# Antibody mutations at a helical site on a bacterial pyrophosphokinase

A phenylalanine on a helix rich in charged side chains marks this site on bacterial 2-amino-4-hydroxy-6-hydroxymethyldihydropteridine pyrophosphokinase, an enzyme of folate biosynthesis. An antibody Fv directed at the site was mutated in steps, each variant being compared with the best design so far, the incumbent. All structures and binding outcomes were computed, not measured.

Target sequence: MEIAYIGVGSNIGPEENISNALRLLASSLSVTGISPFYRSKAVGTVDQPDFVNGVFRIRTGISARKLKFNVLRGIEDRLGRVRNADKNAPRTIDLDLLLYGELILQAADLTLPDPELTHYPFVGVPLKELEPTLRVPGTGKLLNEIFPLSPDAYDLVLLSDFTDGLRIIR

Starting Fv: VH: QVQLVQSGAEVKKPGSSVKVSCKVSGGSLINYSINWVRQAPGQGLEWMGRIVLFFGRTNYAQKFQGRVTITADESTSTAYMELSSLRSEDTAVYYCARESLFEEDDIWGQGTMVTVSS VL: DIQMTQSPSSLSASVGDRVTITCQASQDVTGLLNWYQHKPGKAPNLLISDATRLQTGVPSRFSGSGSGTHFTFTISSLQPEDIATYYCQHDQTTRPDTFGQGTKLEIK

Predicted starting complex, target first:
């Protein structure tokens, strides 16, 4: 059994789609933690709705590759994600494998730790709040060393009622 | 003990259809993929298609697209494979296999012999 | 559909020999590559998942390696009960699966 961290994002019906993703995951996997969720601006094309982002912590007995390519991708597809050339297009759901135990992996189709967790505050801040003592594998750094500021300094707006609702679903 | 129990052997005429059942005894379908694989005499294993109830998805091998239909009935824990427009080269042993989406679990049925002859 | 090509198509070896079978995929299979053993009159038996993951109850003389499009299956010391046909199979639930053509293993 390993502990994995799933980056969650949506900007089409985000409350419904994130809640549905959680219900699917929780029906079959142990969801052991839910970060605070935040509203943030979409990256890239300016005419998109804001994103809602957060992190799920899970326990799993399947491999990182099965988790990413079979389970997470399968849930994304079921929830109507359309994959197109514009990787910044609006989407119903993103489920990204951020960390899988202490695994360090560098492959064309899977990098762990996911570089986004040290690059984007909308990934790193929720994870930091879920796991304040976690050191990023391979770097030795705490997320607080990478994202030391309060969420509002990164233009992240806490969705406390939505976050509480997700914790009840779990 | 989970078992996949398939329907009995069948003899069919060319141009007809066959429907093979696969009952999951002592288990369920929802968190699993149900795959159909056949082996003709003297040939290798050939994947035909899959149903994944958890994702609401069915996939078919290109070779069988348009002739194969895979379905499942959760209330009876039974999956089905129907192959239409049968030909002599469809004579084979047909297997169902259940693979867990969330654990390392791979269970096969006993196989069903389908013979297509005039 | 992805093509899976095994080598060799047949092999004859003595008890105690090291046996190696290779599998080439026409596209990257994300490391989701299985090895099956199939004996006459029995259902196929999964030995290795995810290229390297030995299944419960499978003897440690069986192993797998590889990534991308090239994978290797090894029996370190062949036993009489290992007579079978061996198949590689890529295993992604979001796309059609494919088996290799098989490698028939016989003992001299």
């Amino acid at each position: 059994m390993e502990i994995a961290y799933i980056g969650v994002g949506s900007n089409i019906g985000p409350e419904e789609n994130i809640s549905n993703a959680l219900r699917l995951l929780a029906s079959s996997l142990s969801v052991t933690g839910i970060s605070p969720f935040y509203r943030s601006k979409a990256v890239g094309t300016v005419d998109q709705p804001d994103f809602v982002n957060g992190v799920f912590r899970i326990r799993t007995g399947i491999s990182a590759r099965k988790l990413k390519f079979n389970v997470l991708r399968g849930i994304e597809d079921r929830l109507g994600r359309v994959r197109n050339a514009d990787k910044n297009a609006p989407r119903t759901i993103d489920l990204d494998l951020l960390l899988y135990g202490e695994l360090i992996l560098q492959a064309a189709d899977l990098t762990l730790p996911d570089p986004e967790l040290t690059h984007y505050p909308f990934v790193g801040v929720p994870l930091k709040e879920l796991e304040p003592t976690l050191r990023v594998p391979g770097t030795g750094k705490l997320l607080n060393e990478i994202f030391p500021l309060s969420p509002d300094a990164y233009d992240l707006v806490l969705l406390s009622d939505f976050t509480d609702g997700l914790r009840i679903i779990r | 003990q989970v078992q996949l129990v398939q329907s009995g052997a069948e003899v069919k005429k060319p141009g007809s259809s066959v429907k093979v059942s696969c009952k999951v005894s002592g288990g369920s379908l929802i968190n699993y993929s149900i795959n159909w694989v056949r082996q003709a005499p003297g040939q290798g294993l050939e994947w035909m298609g899959r149903i994944v109830l958890f994702f609401g998805r069915t996939n078919y091998a290109q070779k069988f697209q348009g002739r194969v239909t895979i379905t499942a009935d959760e209330s009876t824990s039974t999956a089905y494979m129907e192959l239409s427009s049968l030909r002599s080269e469809d004579t084979a042993v047909y297997y169902c296999a259940r693979e867990s989406l969330f654990e390392e679990d791979d269970i096969w049925g006993q196989g069903t012999m389908v013979t297509v002859s005039s | 559909d992805i093509q899976m090509t095994q080598s060799p198509s047949s092999l004859s070896a003595s008890v105690g020999d090291r046996v190696t079978i290779t599998c080439q995929a026409s596209q990257d299979v994300t490391g989701l590559l299985n090895w099956y053993q199939h004996k006459p009159g029995k259902a196929p038996n999964l030995l290795i998942s995810d290229a390297t993951r030995l299944q419960t109850g499978v003897p440690s003389r069986f192993s797998g390696s590889g990534s991308g499009t090239h994978f290797t299956f090894t029996i370190s010391s062949l036993q009489p009960e290992d007579i079978a046909t061996y198949y590689c199979q890529h295993d992604q639930t979001t796309r059609p699966d494919t088996f290799g053509q098989g490698t028939k293993l016989e003992i001299k």

Residues are numbered sequentially along each chain, not by an antibody numbering scheme.

## 1. Light-chain G31D/D50K

Light-chain Gly31 grazed target Arg65, while light-chain Asp50 hydrogen-bonded to target Ser63 and formed a salt bridge with target Lys66. With G31D/D50K, the Fv was predicted to bind much more weakly than the starting design.

No reliable binding mode emerged. A lysine facing Lys66 would turn attraction into repulsion, although the aspartate may also have crowded the space that glycine left open.

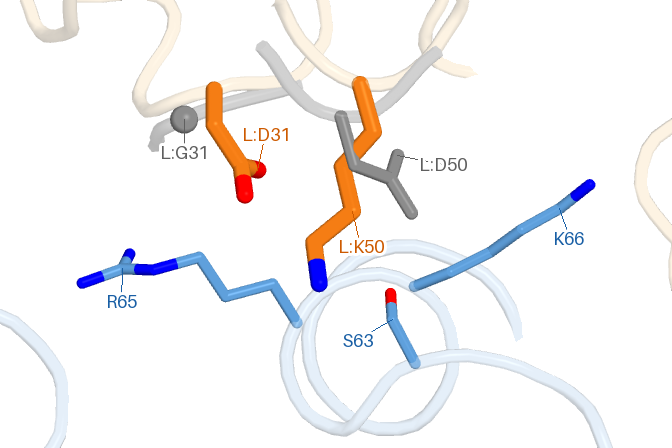
Light-chain G31D/D50K near target Ser63, Arg65 and Lys66, with old side chains gray, new ones orange and target residues blue. Throughout, dashed lines are the polar contacts of just the one model drawn; the text counts only contacts that most of the models share.

## 2. Heavy-chain F55S

Heavy-chain Phe55, in CDR-H2, rested against target Asn70, Val71 and Gly74. F55S was predicted to destabilize the complex severely.

The model could not place this variant with confidence. Glycine leaves an open patch on a helix that a flat ring can cover, and a small, polar serine probably left that patch and the neighboring valine exposed.

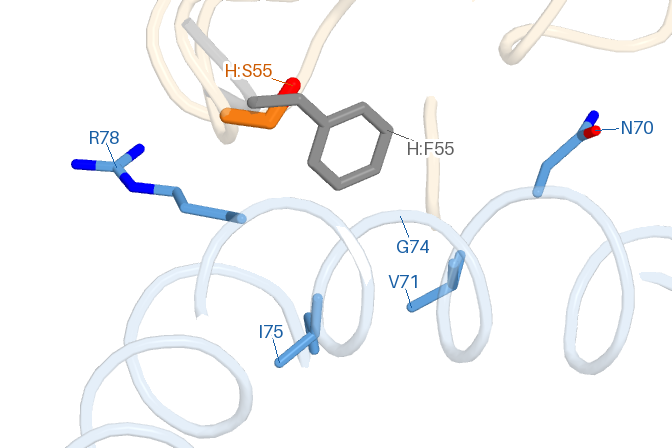
Heavy-chain F55S beside target Asn70, Val71, Gly74, Ile75 and Arg78.

## 3. Heavy-chain L101W and light-chain D50G

Heavy-chain Leu101 lightly contacted target Ile62 and Val71, and light-chain Asp50 engaged target Ser63 and Lys66. The variant carrying L101W/D50G was expected to be a far weaker binder.

The tryptophan lay against target Asn70 and Val71, but the glycine made no lasting contact. Heavy-chain Glu104 also lost its salt bridge to Lys66, and light-chain Arg53 its hydrogen bond to target Gly61. New backbone hydrogen bonds elsewhere apparently did not compensate. Either the added bulk or the missing carboxylate could have been responsible.

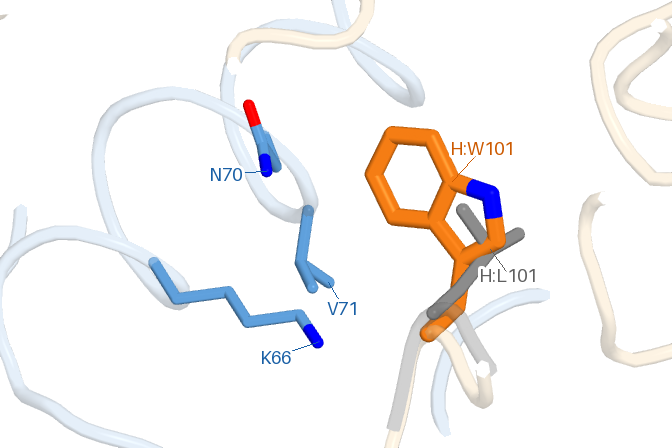
Heavy-chain L101W with target Lys66, Asn70 and Val71.

## 4. Heavy-chain F55Y and light-chain G31N/D91E

Heavy-chain Phe55 covered target Asn70, Val71 and Gly74, while light-chain Gly31 and Asp91 only brushed target Arg65 and Asn70, respectively. Together, F55Y/G31N/D91E produced a large predicted destabilization.

The resulting arrangement was too uncertain to assign contacts. Each mutation enlarged a residue at the interface, so crowding was plausible, but tyrosine's hydroxyl could not be singled out as the cause.

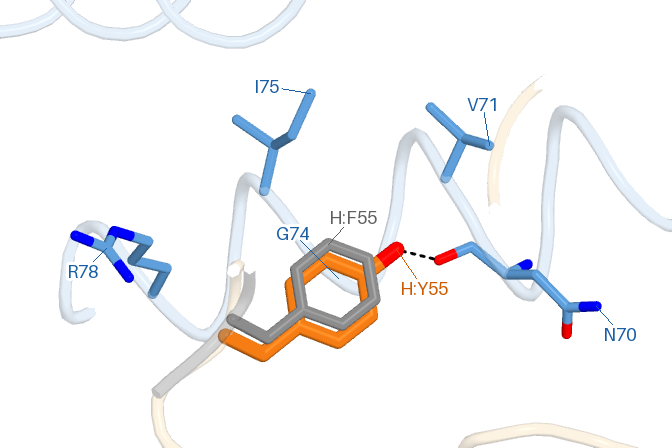
Heavy-chain F55Y with target Asn70, Val71, Gly74, Ile75 and Arg78.

## 5. Heavy-chain L53G

Heavy-chain Leu53 made only marginal contact with target Arg78. After L53G, the Fv was predicted to bind more weakly.

The glycine had no steady partner, but so small a change in contacts explained little. Leucine may have supported the loop presenting heavy-chain Phe54 and Phe55, which glycine would make more flexible.

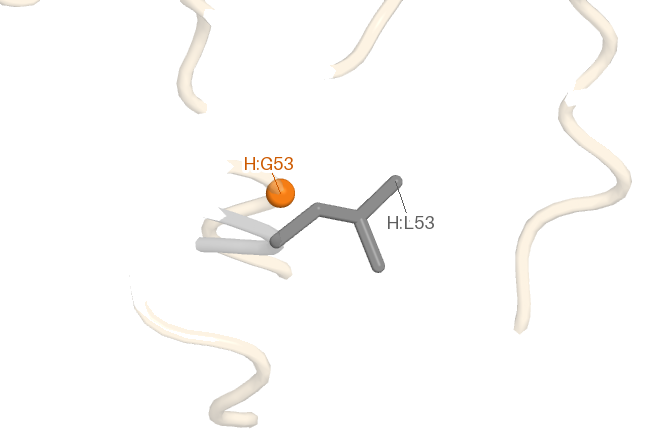
Heavy-chain L53G, with no target residue near enough to be drawn.

## 6. Heavy-chain F102L/E103L

In CDR-H3, heavy-chain Phe102 spanned target Ser28, Leu29 and Val71, and heavy-chain Glu103 skimmed target Ile62. F102L/E103L was expected to give a weaker binder.

Heavy-chain Leu102 kept Ser28 and Leu29 but no longer reached Val71, while heavy-chain Leu103 remained peripheral. Hydrogen bonds from heavy-chain Asn31 to Ser28 and from light-chain Arg53 to target Gly61 also disappeared. The shorter reach of leucine offered a likely explanation, though neither mutation was tested alone.

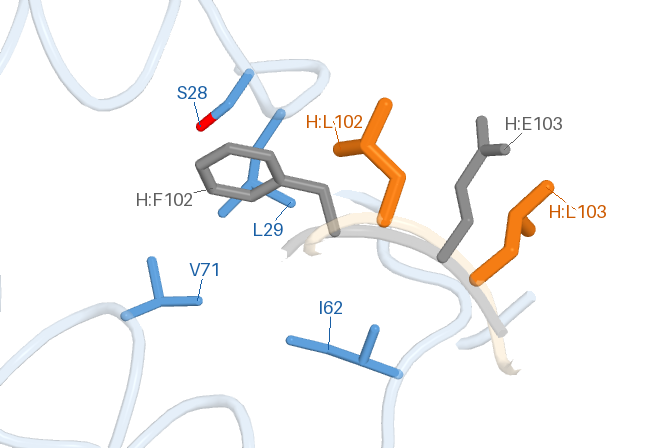
Heavy-chain F102L/E103L with target Ser28, Leu29, Ile62 and Val71.

## 7. Light-chain D91Y

Light-chain Asp91, in CDR-L3, sat at the limit of contact with target Asn70. D91Y was predicted to stabilize the complex, and the variant became the incumbent.

The tyrosine settled against Asn70. Heavy-chain Ser100 gained a backbone hydrogen bond to target Lys66, and light-chain Leu32 reached target Phe69, although heavy-chain Glu104 lost its salt bridge to Lys66. The ring probably filled space that aspartate had left empty, suggesting that close fit could outweigh a charge pair here.

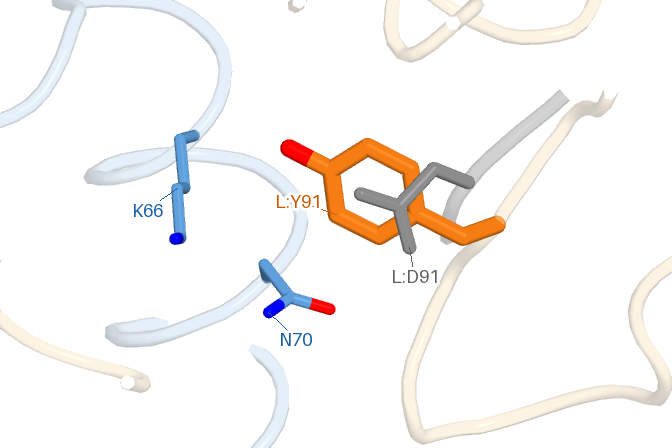
Light-chain D91Y beside target Lys66 and Asn70.

## 8. Heavy-chain S100Y and light-chain D28S

Heavy-chain Ser100 bonded through its backbone to target Lys66, and light-chain Asp28 lay near the like-charged target Asp109. Predicted binding was much weaker with S100Y/D28S than in the incumbent.

The new tyrosine merely grazed target Ser28, and the new serine made no stable contact. The Lys66 bond was gone, as were the contacts of light-chain Leu32 with target Phe69 and light-chain Tyr91 with target Asn70. Because removing a like charge should be benign, the bulky tyrosine was the likelier cause, though this was not isolated.

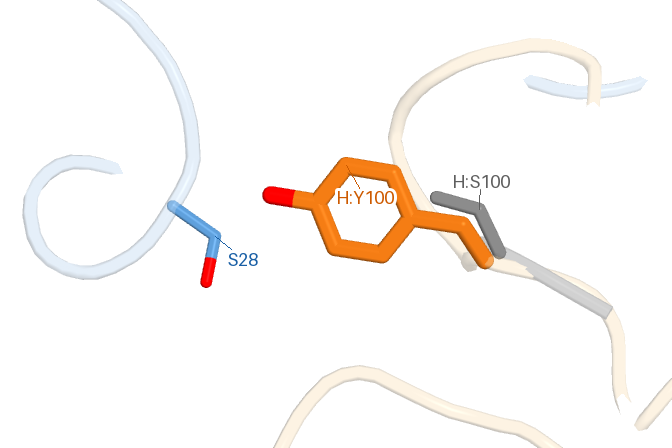
Heavy-chain S100Y with target Ser28.

## 9. Heavy-chain S100Y and light-chain L32G/R53F

Heavy-chain Ser100 bonded to target Lys66, light-chain Leu32 nestled against target Arg65, Lys66 and Phe69, and light-chain Arg53 hydrogen-bonded to the backbone of target Gly61. S100Y/L32G/R53F was predicted to destabilize the complex greatly.

No dependable structure of the complex was obtained. Glycine would remove nonpolar cover from the helix, phenylalanine's ring cannot replace arginine's hydrogen bond, and tyrosine might distort CDR-H3. Their contributions could not be separated.

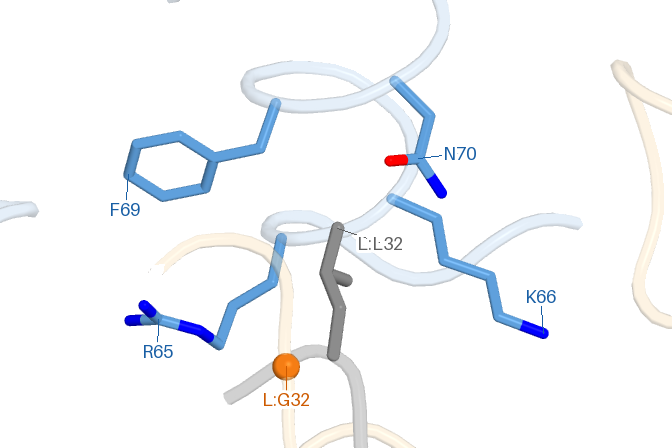
Light-chain L32G with target Arg65, Lys66, Phe69 and Asn70.

## 10. Light-chain T93F

Light-chain Thr93 hydrogen-bonded to target Asn70 through both its backbone and its side chain. T93F left predicted stability essentially unchanged, and the incumbent was retained.

The phenylalanine lay across target Asn70, Gly74 and Asp77 without those bonds, and light-chain Gln92 lost its bond to the backbone of target Phe69. Added surface contact seemed roughly to offset the polar losses.

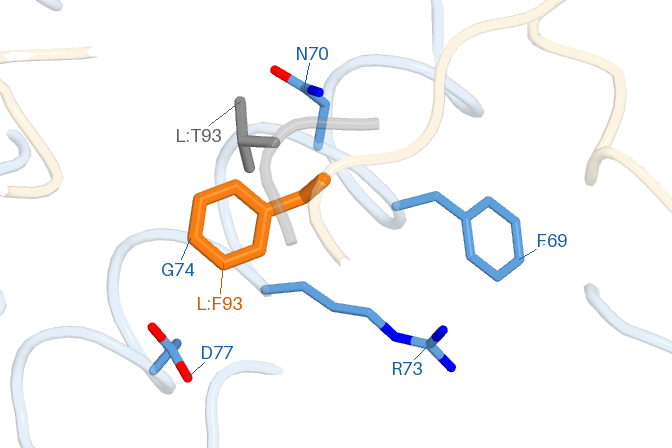
Light-chain T93F with target Phe69, Asn70, Arg73, Gly74 and Asp77.

## 11. Heavy-chain S100P/F102L

The backbone of heavy-chain Ser100 engaged target Lys66, and heavy-chain Phe102 covered target Ser28, Leu29 and Val71. The S100P/F102L variant was expected to be a much weaker binder.

Its position on the target remained unresolved. Proline restricts backbone geometry and may have reshaped CDR-H3, compounding any loss of reach from the leucine.

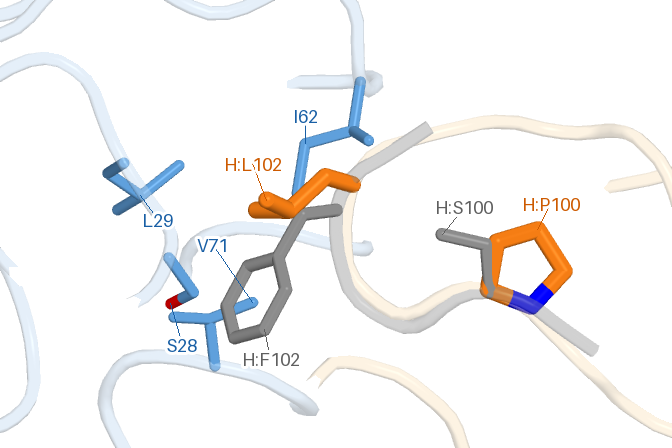
Heavy-chain S100P/F102L with target Ser28, Leu29, Ile62 and Val71.

## 12. Heavy-chain L101Y and light-chain G31S

Heavy-chain Leu101 loosely bordered target Ile62, Lys66, Asn70 and Val71, and light-chain Gly31 just reached target Arg65. With L101Y/G31S, the complex was predicted to be far less stable.

The model found no convincing orientation. Both positions had now been enlarged repeatedly with poor predicted results, always alongside other mutations. Their light contacts may have concealed tight limits on space or backbone shape.

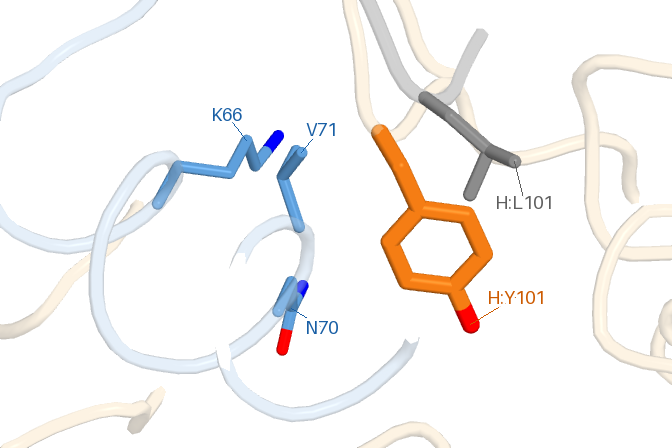
Heavy-chain L101Y with target Lys66, Asn70 and Val71.

## 13. Heavy-chain G56E and light-chain D28G/T30D

Heavy-chain Gly56 had no regular target partner, and light-chain Asp28 lay near target Asp109. Light-chain Thr30 contacted target Phe69 and bonded through its backbone to target Arg65. The G56E/D28G/T30D variant was predicted to bind more tightly and replaced the incumbent.

Heavy-chain Glu56 lay along target Arg78 and formed a salt bridge with it. Light-chain Asp30 kept threonine's contacts and paired with target Arg73. Light-chain Gly28 removed an acid from the vicinity of Asp109, but Asp30 introduced another. Better charge matching plausibly explained the gain, which could be assigned only to the set.

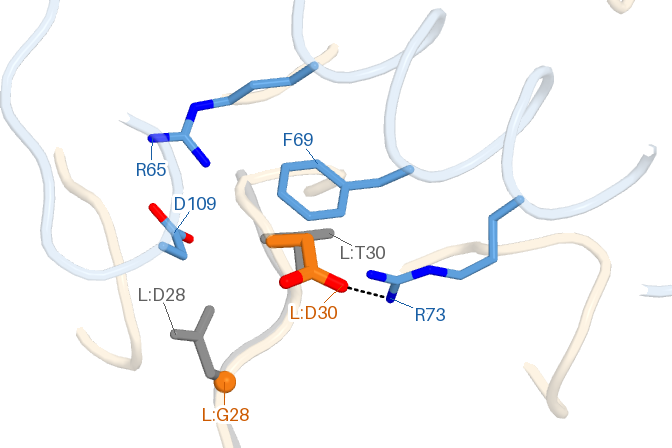
Light-chain D28G/T30D with target Arg65, Phe69, Arg73 and Asp109.

## 14. Light-chain T93F

In the new incumbent, light-chain Thr93 also hydrogen-bonded to the side chain of target Asn70. On this background, T93F was predicted to destabilize the complex.

The ring again covered target Asn70, Gly74 and Asp77, and the backbone bond to Asn70 survived, but the hydroxyl's bonds were lost. Threonine was more fully engaged than in step 10, which may explain why a previously neutral exchange now carried a cost.

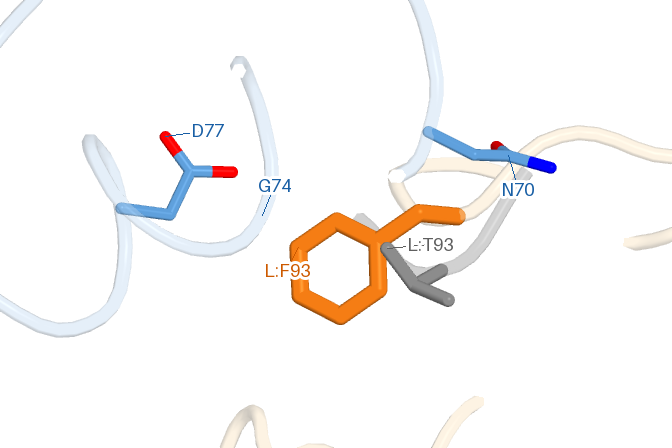
Light-chain T93F with target Asn70, Gly74 and Asp77.

## 15. Heavy-chain I30Y and light-chain D30K

Heavy-chain Ile30 made no persistent target contact. Light-chain Asp30 engaged target Arg65, Phe69 and Arg73 but sat close to target Asp109. The I30Y/D30K variant was expected to be a stronger binder and became the incumbent.

Heavy-chain Tyr30 hydrogen-bonded to target Arg78. Light-chain Lys30 gave up the Arg73 salt bridge, kept the Arg65 and Phe69 contacts, and lay against Asp109. Light-chain Tyr91 also reached target Lys66. The new hydrogen bond, relief of repulsion near Asp109, or both may have supplied the benefit.

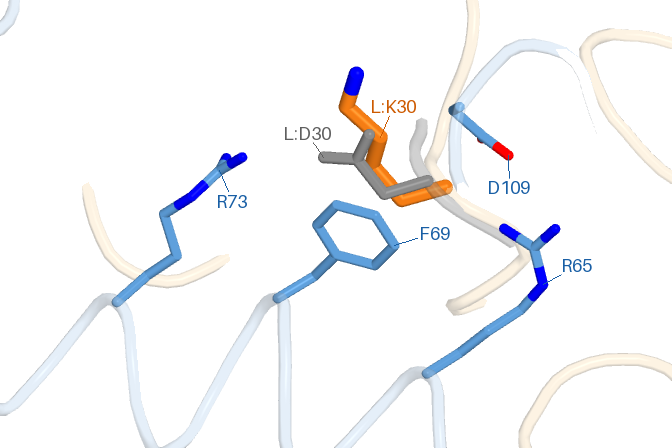
Light-chain D30K with target Arg65, Phe69, Arg73 and Asp109.

## 16. Heavy-chain L101R

Heavy-chain Leu101 remained in glancing contact with target Ile62, Lys66, Asn70 and Val71. L101R was predicted to weaken binding sharply.

No trustworthy binding geometry resulted. Arginine would bring a charge among nonpolar residues and close to Lys66. Like tryptophan and tyrosine, it is also larger than leucine, so limited room was an explanation consistent with every replacement tried.

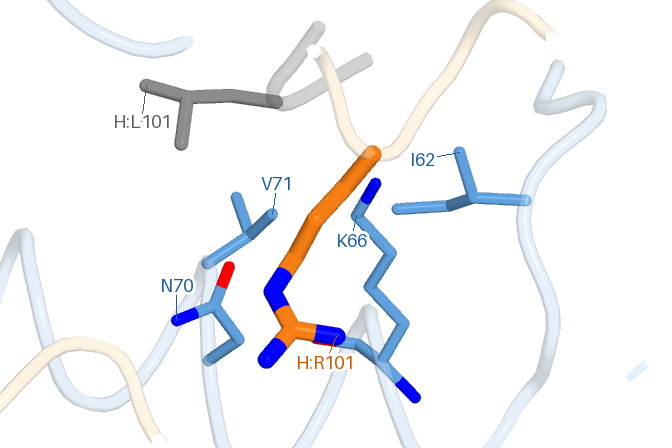
Heavy-chain L101R, overlaid on the earlier design's pose, with target Ile62, Lys66, Asn70 and Val71.

## Final design and site preferences

The design from step 15 was the best overall, carrying heavy-chain I30Y/G56E and light-chain D28G/T30K/D91Y. It had a confidently modelled interface and was predicted to bind much more tightly than the starting Fv.

Final Fv: VH: QVQLVQSGAEVKKPGSSVKVSCKVSGGSLYNYSINWVRQAPGQGLEWMGRIVLFFERTNYAQKFQGRVTITADESTSTAYMELSSLRSEDTAVYYCARESLFEEDDIWGQGTMVTVSS VL: DIQMTQSPSSLSASVGDRVTITCQASQGVKGLLNWYQHKPGKAPNLLISDATRLQTGVPSRFSGSGSGTHFTFTISSLQPEDIATYYCQHYQTTRPDTFGQGTKLEIK

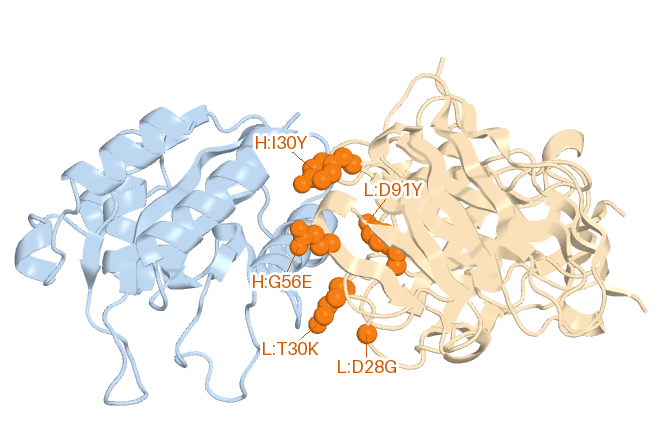
The whole final complex, with the target pale blue, the binder pale orange and side chains that differ from the start shown as orange spheres.

The predictions favored aromatic cover across the target's helices: heavy-chain Phe54 over Leu24 and Ile75, heavy-chain Phe55 over Val71 and Gly74, heavy-chain Phe102 over Ser28, Leu29 and Val71, and light-chain Tyr91 against Lys66 and Asn70. Light-chain Leu32 added nonpolar contact with target Phe69. Of these, positions 55 and 91 had direct support from single mutations.

Around this core, the favored design matched polar groups locally. Heavy-chain Glu56 and Tyr30 engaged target Arg78, heavy-chain Arg57 paired with target Asp77, and light-chain Lys30 lay beside target Asp109. Light-chain Thr93 supplied a hydroxyl to target Asn70, while light-chain Asp50 and Arg53 bonded to target Ser63 and Gly61.

The predictions argued against shrinking heavy-chain Phe55 or Leu53 and against placing arginine at heavy-chain 101. With less certainty, because the mutations came in groups, they disfavored rings at heavy-chain 100 or 101, leucine at heavy-chain 102, any enlargement of light-chain Gly31, and loss of light-chain Asp50.